# Substitutions in a nanobody designed against the protease Prp

The binder covers a patch of bacterial ribosomal-processing cysteine protease Prp where a helix runs beside the C-terminal β-strand. The patch combines small hydrophobic side chains, exposed backbone and a scattering of charges. Every structure and outcome here is a computed prediction, with no binding measurement behind it.

Target sequence: MIKAEFYESDGFKKGFRVKGHAEYADKGHDIVCAAVSTAVSMAANIITDGFGIDAEVSAVDDEIDLNVKAPDEHSEAVLNILVAQLGMILEEFPDTIKITISEV

Starting nanobody (VHH): QVQLQESGGGLVQTGGSLRLSCKASGRTSGIKETAWSRQAPGKQREFVASINRGGDITYYSGSVKGRFTVSRDNAKETVYLQMNDLKPEDSAVYYCAAYLRFTVIRPGDNADYWGRGTQVTVSS

Predicted complex (target, then binder):
């Protein structure tokens, strides 16, 4: 199960923590893990490199974290699109991802 | 046309637990998201938690994160709110709301259908 936690402050998404493994196929070549990793990496790169937004990004063990210092409409849009993309993966591969969004 | 009926409210001591239910009836196939909101006397209604039709995407307000859990049983057309570690400030009328669209942002006050509410009272 991949667990994707998204955080909001003052009505804007500001970051996420994505961790775990999808137990859909044999280990080491999980299609869902590859799709999620690609979507998460692209979202992070768009925020930091595409828009030049100040964010802390870390990837340690099986976890990737992103935290935007001063969220704006661009980082909000990218993070909303990431949530939507994870939802599309779930349509094809049910029960592989749990998405939780919380205010902090 | 959809009807929503909340149940499970009541009086509970601080630190206690309650489980609220929201049963949907009528033309329920169009519901994409269900949310819980609450309103204390003299205060504006506030968002509590929501869950999409698939049950894979949940949303929690900061005031209930880690204490409340939203879940659903599609066979019964029912959404649940498990409320643990209840505090006096959780006392309110709890409303169920249904949306005919899903969005990745927090559900707003523009729900397509509302329930009548159920009272939760948390005593010291």
């Amino acid at each position: 199960m991949i667990k994707a936690e998204f955080y909001e402050s003052d009505g804007f998404k500001k970051g996420f923590r994505v961790k775990g493994h999808a137990e859909y196929a044999d280990k080491g070549h999980d299609i869902v893990c590859a799709a999620v990793s690609t979507a998460v990496s692209m979202a992070a790169n768009i925020i930091t490199d595409g828009f030049g937004i100040d964010a802390e990004v870390s990837a340690v063990d099986d976890e990737i974290d992103l935290n935007v210092k001063a969220p704006d409409e661009h980082s909000e849009a990218v993070l909303n699109i990431l949530v939507a993309q994870l939802g599309m993966i779930l349509e094809e591969f049910p029960d592989t991802i749990k998405i939780t969004i919380s205010e902090v | 046309q959809v009807q929503l009926q909340e149940s499970g409210g009541g009086l509970v001591q601080t630190g206690g637990s309650l489980r609220l239910s929201c049963k949907a009836s009528g033309r329920t196939s169009g519901i994409k998201e269900t949310a819980w909101s609450r309103q204390a006397p003299g205060k504006q209604r506030e968002f509590v938690a929501s869950i999409n039709r698939g049950g894979d995407i949940t949303y929690y307000s900061g005031s209930v994160k880690g204490r409340f859990t939203v879940s659903r049983d599609n066979a019964k057309e029912t959404v649940y709110l498990q409320m643990n570690d209840l505090k006096p400030e959780d006392s309110a009328v709890y409303y169920c709301a249904a949306y005919l669209r899903f969005t990745v942002i927090r559900p707003g006050d523009n729900a397509d259908y509302w329930g009548r509410g159920t009272q939760v009272t948390v005593s010291s």

Residues are numbered sequentially along each chain, without an antibody numbering scheme. At the start, the binder's CDR2 and the framework after it lie along the target's strand, with D56, T58 and Y60 pairing backbone to backbone across target I99, I101 and E103. CDR3 sets V104 against the target's helix and forms a salt bridge from R106 to target E103.

Each round makes substitutions in the parent, the best design so far, and is compared with it.

## Round 1: Y59L/V104Y

Y59L/V104Y is a much poorer predicted binder, and its position on the target is uncertain. In the parent, Y59 in CDR2 hydrogen-bonds to target E8 and rests against I101, while V104 in CDR3 sits on target N80, V83 and A84. Leucine cannot make that hydrogen bond, and tyrosine may be too bulky for the valine's place. The starting design remains the parent.

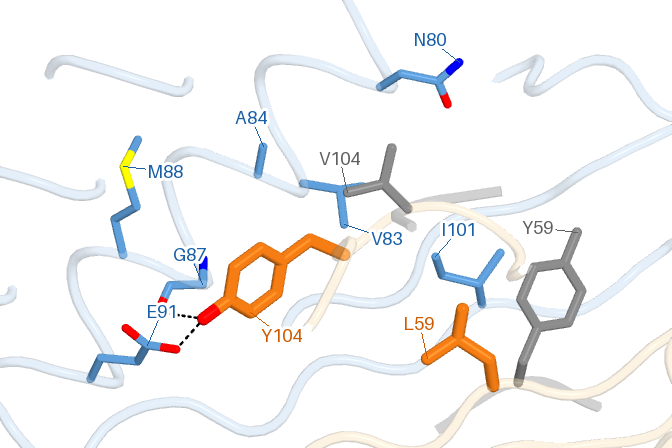
Y59L/V104Y near target N80, V83, A84 and I101, with old side chains in gray, new ones in orange and target residues in blue. Each close-up shows one of several predicted models, with close polar atoms joined by dashes; a bond that most other predictions lack is treated as absent in the text.

## Round 2: D56G/I57K/R106K

With D56G/I57K/R106K, the design is a far poorer predicted binder that cannot be placed reliably. In CDR2, the parent's D56 leans on target L90 and its I57 on target I99. Glycine removes one side chain and probably loosens the paired backbone, while lysine brings charge to a hydrophobic contact. R106K keeps the positive charge that faces target E103. All three are dropped, their separate effects unknown.

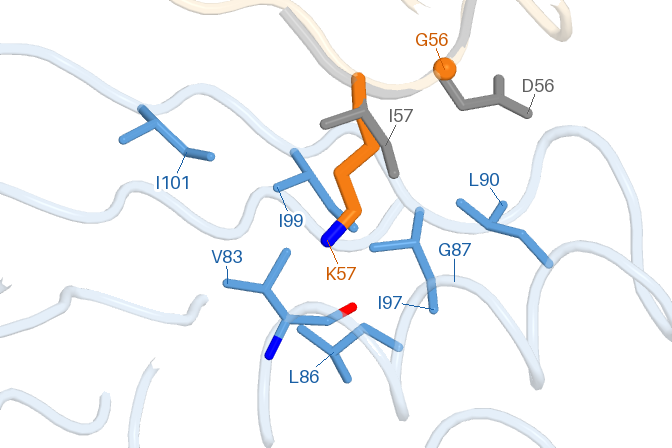
D56G and I57K, laid onto the parent's pose, near target L90, I97 and I99.

## Round 3: V104W/I105L

The CDR3 pair V104W/I105L gives a much poorer predicted binder, with no dependable docking. The parent's I105 only grazes target N80, so leucine has little contact to disturb. Tryptophan is the likelier problem, since it must fit where a compact valine meets the target's helix. The parent stays.

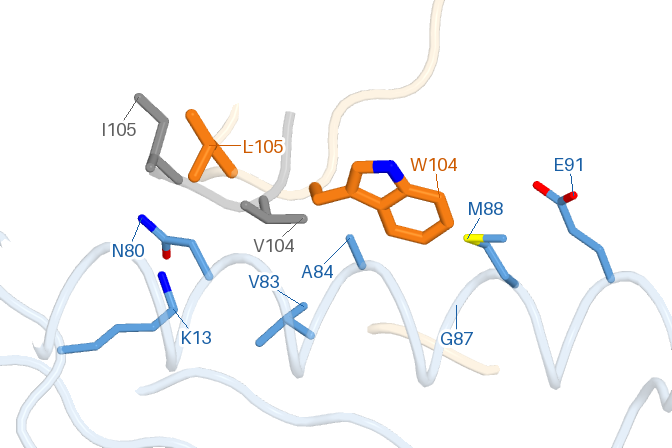
V104W/I105L beside target K13, N80, V83 and A84.

## Round 4: D56Y/T58M/I105S

D56Y/T58M/I105S is a far poorer predicted binder, and the modelled complex is unreliable. The parent's T58 lies in the middle of the strand pairing, bonding to the backbone of target I99 and I101 and also to T100. Methionine lacks its hydroxyl, and tyrosine adds bulk at binder position 56 beside target L90. Either could upset the pairing, though I105S cannot be cleared. None is kept.

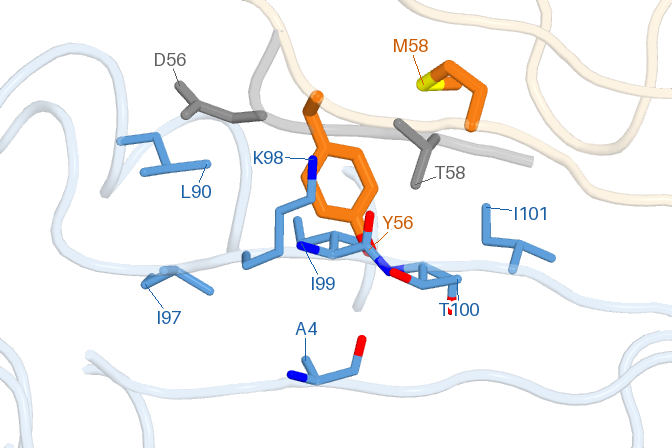
D56Y and T58M, overlaid on the parent's pose, with target L90, K98, I99 and T100.

## Round 5: I57Y/Y59G/V104Q

A much poorer predicted binder results from I57Y/Y59G/V104Q, again without a trustworthy placement. Glycine removes the ring that covers target E8 and I101, and tyrosine enlarges the side chain against target I99. Glutamine puts a longer, polar group on target V83 and A84. With both loops altered, the loss cannot be pinned on one substitution, and the parent stands.

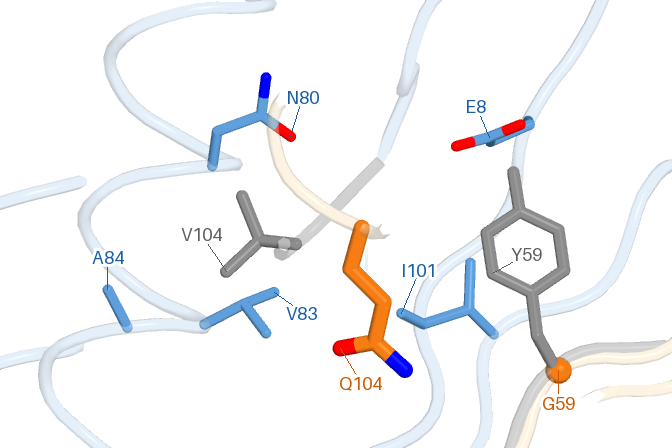
Y59G and V104Q, superimposed on the parent's pose, near target E8, N80, V83 and I101.

## Round 6: T34S/I105R

T34S/I105R is a much better predicted binder and becomes the parent. Binder position 34, in CDR1, has no steady target contact before or after. In CDR3, I105 only brushes target N80, whereas R105 comes lightly against K13, E76 and N80. A positive charge near E76 may help, but such faint contacts do not explain so large a gain, and T34S may share in it.

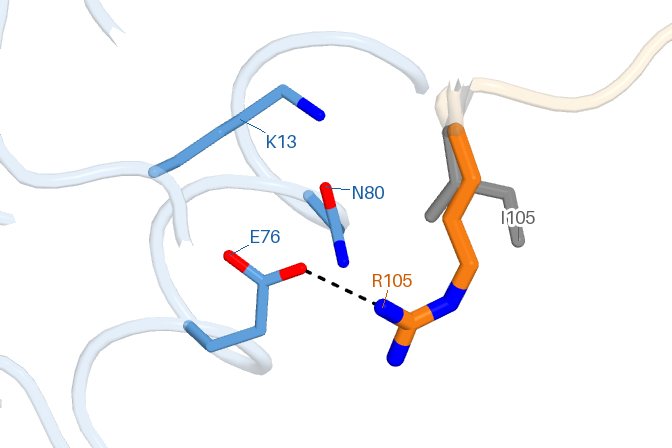
I105R with target K13, E76 and N80.

## Round 7: T58Q/V104T

The design with T58Q/V104T is a poorer predicted binder. Q58 keeps the backbone pairing and lies against target K98, but loses the hydrogen bond to T100. T104, similar in shape to valine, retains the helix contacts and the backbone bond to target K13, and adds a hydrogen bond to N80. The lost T100 bond is a plausible cost. The pair is not carried forward.

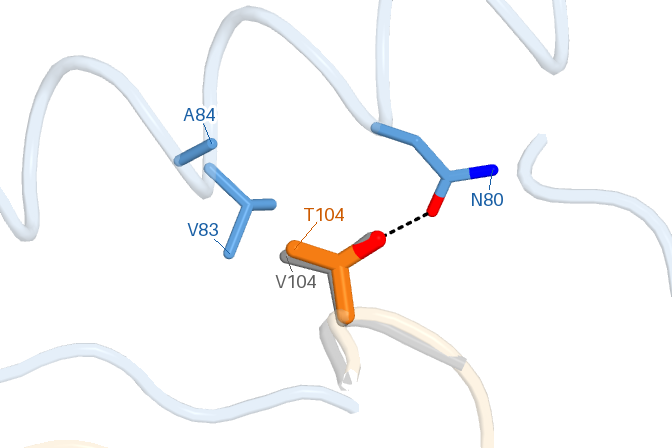
V104T against target N80, V83 and A84.

## Round 8: G55S/D56Y

G55S/D56Y makes the nanobody a far poorer predicted binder with an unresolved binding position. In the parent, the backbone of G55 hydrogen-bonds to target K98. Glycine can adopt turn conformations that other residues resist, so even serine might distort this part of CDR2. D56Y is also present, as in round 4, and could be responsible instead. Both are discarded.

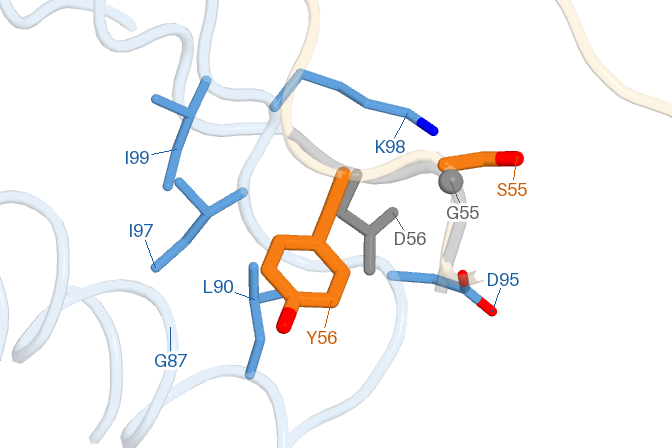
G55S/D56Y near target L90, D95, K98 and I99.

## Round 9: G55Y/R105H/R106K

G55Y/R105H/R106K is a much poorer predicted binder, for which no convincing arrangement emerges. Tyrosine puts a large ring on the CDR2 residue whose backbone bonds to target K98. Histidine shortens binder position 105 and largely removes its charge near target E76, while K106 could in principle still pair with E103. The first two are the more suspect, and the parent is unchanged.

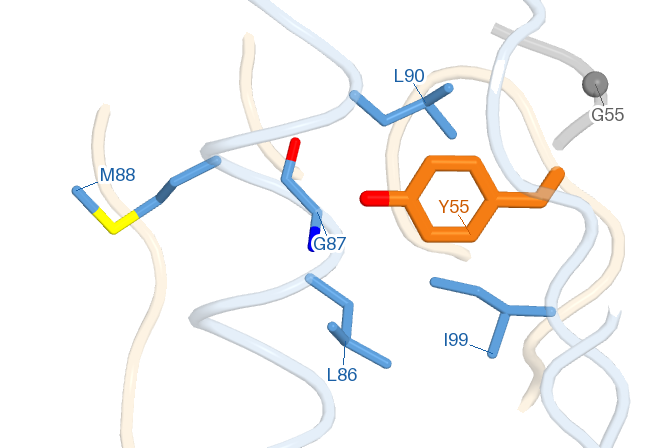
G55Y beside target L86, G87, L90 and I99.

## Round 10: Y59W/R106Q

Combining Y59W/R106Q yields a far poorer predicted binder. W59 still lies against target E8 and I101, but the tyrosine's hydrogen bond to E8 is gone. Neutral Q106 gives up the salt bridge to target E103 and only skims E8 and E103. This suggests that covering these glutamates is no substitute for bonding to them. Neither substitution is retained.

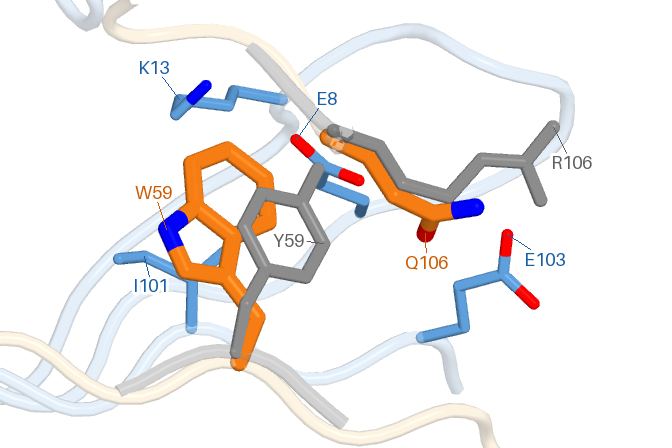
Y59W/R106Q with target E8, K13, I101 and E103.

## Round 11: D56A/Y59H

D56A/Y59H is also a much poorer predicted binder. A56 keeps the contact with target L90 and the backbone bond to I99, and removes a negative charge close to target D95, which ought to be harmless or helpful. The smaller H59 still meets target I101 but no longer engages E8. That loss is the more evident explanation, and the parent is kept.

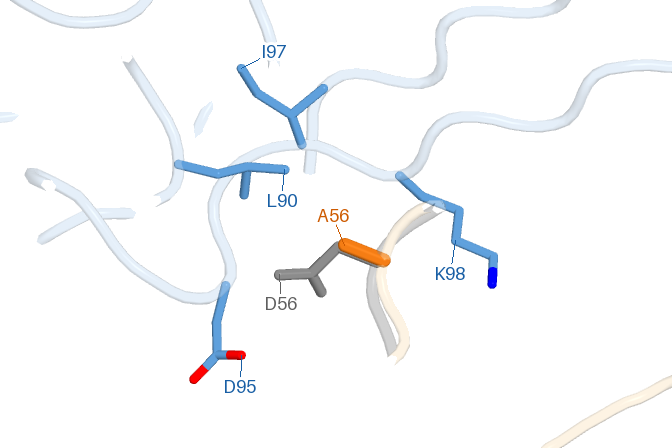
D56A near target L90, D95, I97 and K98.

## Round 12: D56E/R105N/R106Y

With D56E/R105N/R106Y the nanobody is a far poorer predicted binder, and its docking is in doubt. Glutamate keeps the like charge near target D95 on a longer side chain. The other substitutions strip CDR3 of the arginines facing target E76 and E103, probably weakening its attraction to these acidic residues. The set is dropped.

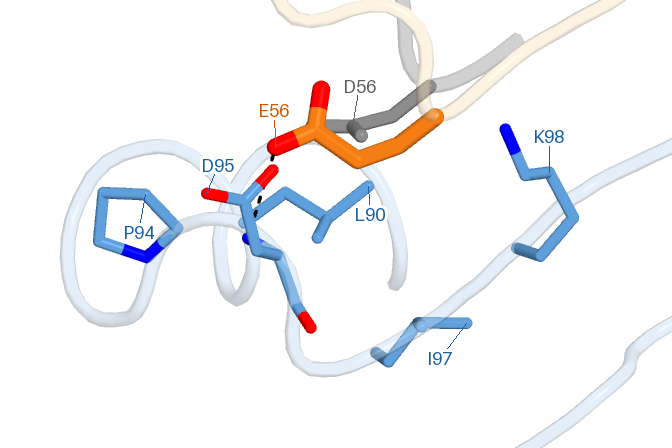
D56E near target L90, P94, D95 and K98.

## Round 13: V104T/R106K

V104T/R106K is a better predicted binder and takes over as the parent. T104 again adds a hydrogen bond to target N80 while staying on V83 and A84. K106 preserves the salt bridge to target E103, and the neighbouring R105 now settles against N80. Neither substitution is tested alone, but the result suggests that T58Q was the burden in round 7, and that R106K was not the main trouble in rounds 2 and 9.

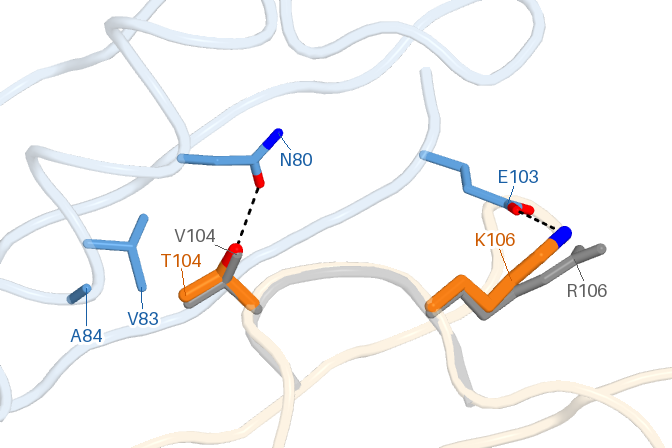
V104T/R106K with target N80, V83, A84 and E103.

## Round 14: G55D/K106R

G55D/K106R produces a much poorer predicted binder that has no reliable placement. Arginine at binder position 106 bridges to target E103 in earlier parents, so restoring it is unlikely to undo the complex. Suspicion falls on G55D, which adds a charged side chain to the residue whose backbone bonds to target K98. The round 13 design remains the parent.

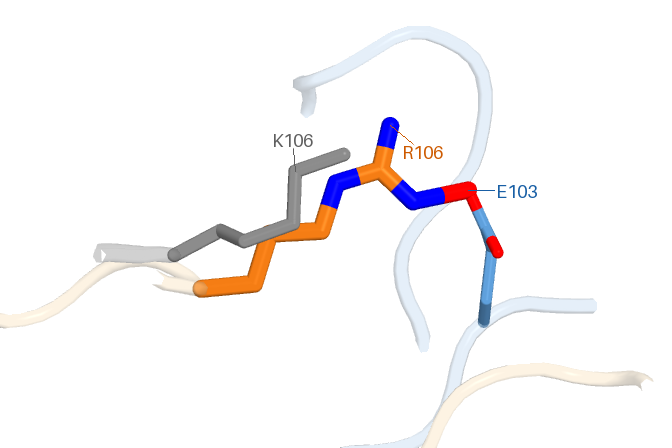
K106R beside target E103.

## Round 15: E33L/R105S/K106R

The E33L/R105S/K106R variant is a poorer predicted binder. The parent's R105 forms a salt bridge with target E76 and rests on N80, whereas S105 makes only glancing contacts with E8, K13, E76 and N80. R106 keeps the bridge to target E103, Y59 gains contact with E103, and binder position 33 in CDR1 has no steady contact either way. Losing the E76 bridge is the likeliest cause, and the variant is set aside.

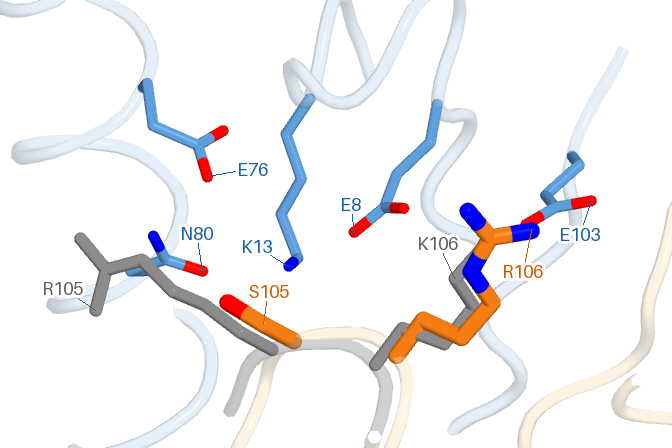
R105S and K106R with target E8, K13, E76, N80 and E103.

## Round 16: E33Q/L100E/G108S

E33Q/L100E/G108S is a better predicted binder and replaces the parent. Binder position 33 in CDR1 and positions 100 and 108 in CDR3 make no steady contact with the target, before or after. An effect on loop shape is possible, but the contacts do not account for the gain.

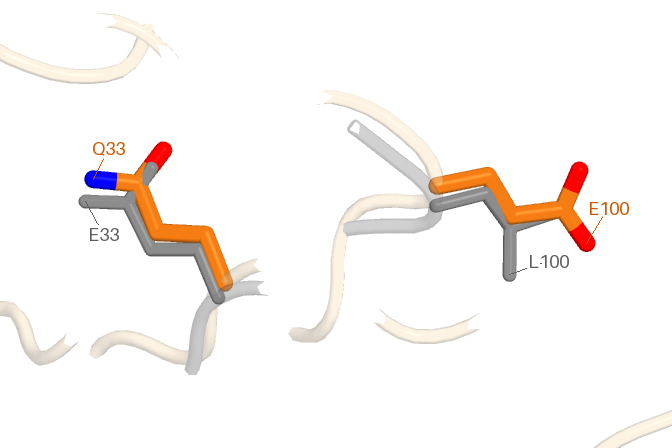
E33Q and L100E, with no target residue close enough to be drawn.

## The resulting design

The round 16 design is the best overall. It carries E33Q/T34S/L100E/V104T/I105R/R106K/G108S and is a much better predicted binder than the start, with a confidently modelled interface.

Final sequence: QVQLQESGGGLVQTGGSLRLSCKASGRTSGIKQSAWSRQAPGKQREFVASINRGGDITYYSGSVKGRFTVSRDNAKETVYLQMNDLKPEDSAVYYCAAYERFTTRKPSDNADYWGRGTQVTVSS

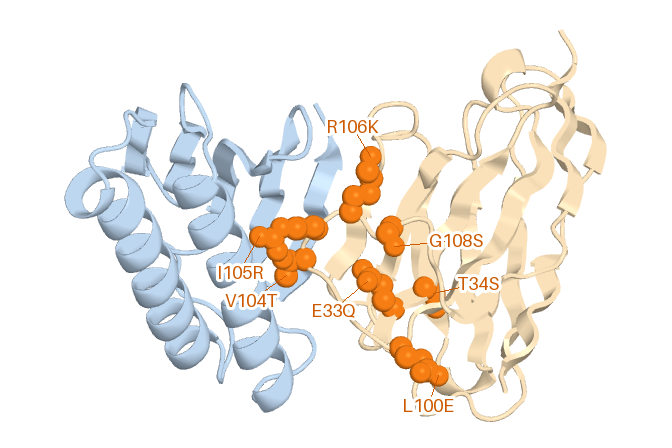
The whole final complex, with the target in pale blue, the binder in pale orange and side chains that differ from the start as orange spheres.

## What Prp wants from a binder

The predictions favor an intact pairing between the binder's CDR2 and the target's C-terminal strand. That means glycine at binder position 55, isoleucine at 57 against target I99, threonine at 58 to bond with T100, and tyrosine at 59 to bond with E8 and cover I101. Framework Y60, G62 and K65 extend the contact and are never varied. Binder D56 lies near a like charge, yet no variant replacing it improves on its parent.

In CDR3, the predictions favor a small branched residue at position 104, with threonine able to bond to target N80 while sitting on V83 and A84. They also favor arginine at 105 for target E76 and a positive side chain at 106 for target E103, lysine in the best design.

The changes to avoid are larger side chains at binder positions 55 and 104, loss of the hydroxyls at 58 and 59, and removal of the positive charges at 105 and 106. Because every round combines substitutions, these preferences are inferred from patterns across variants.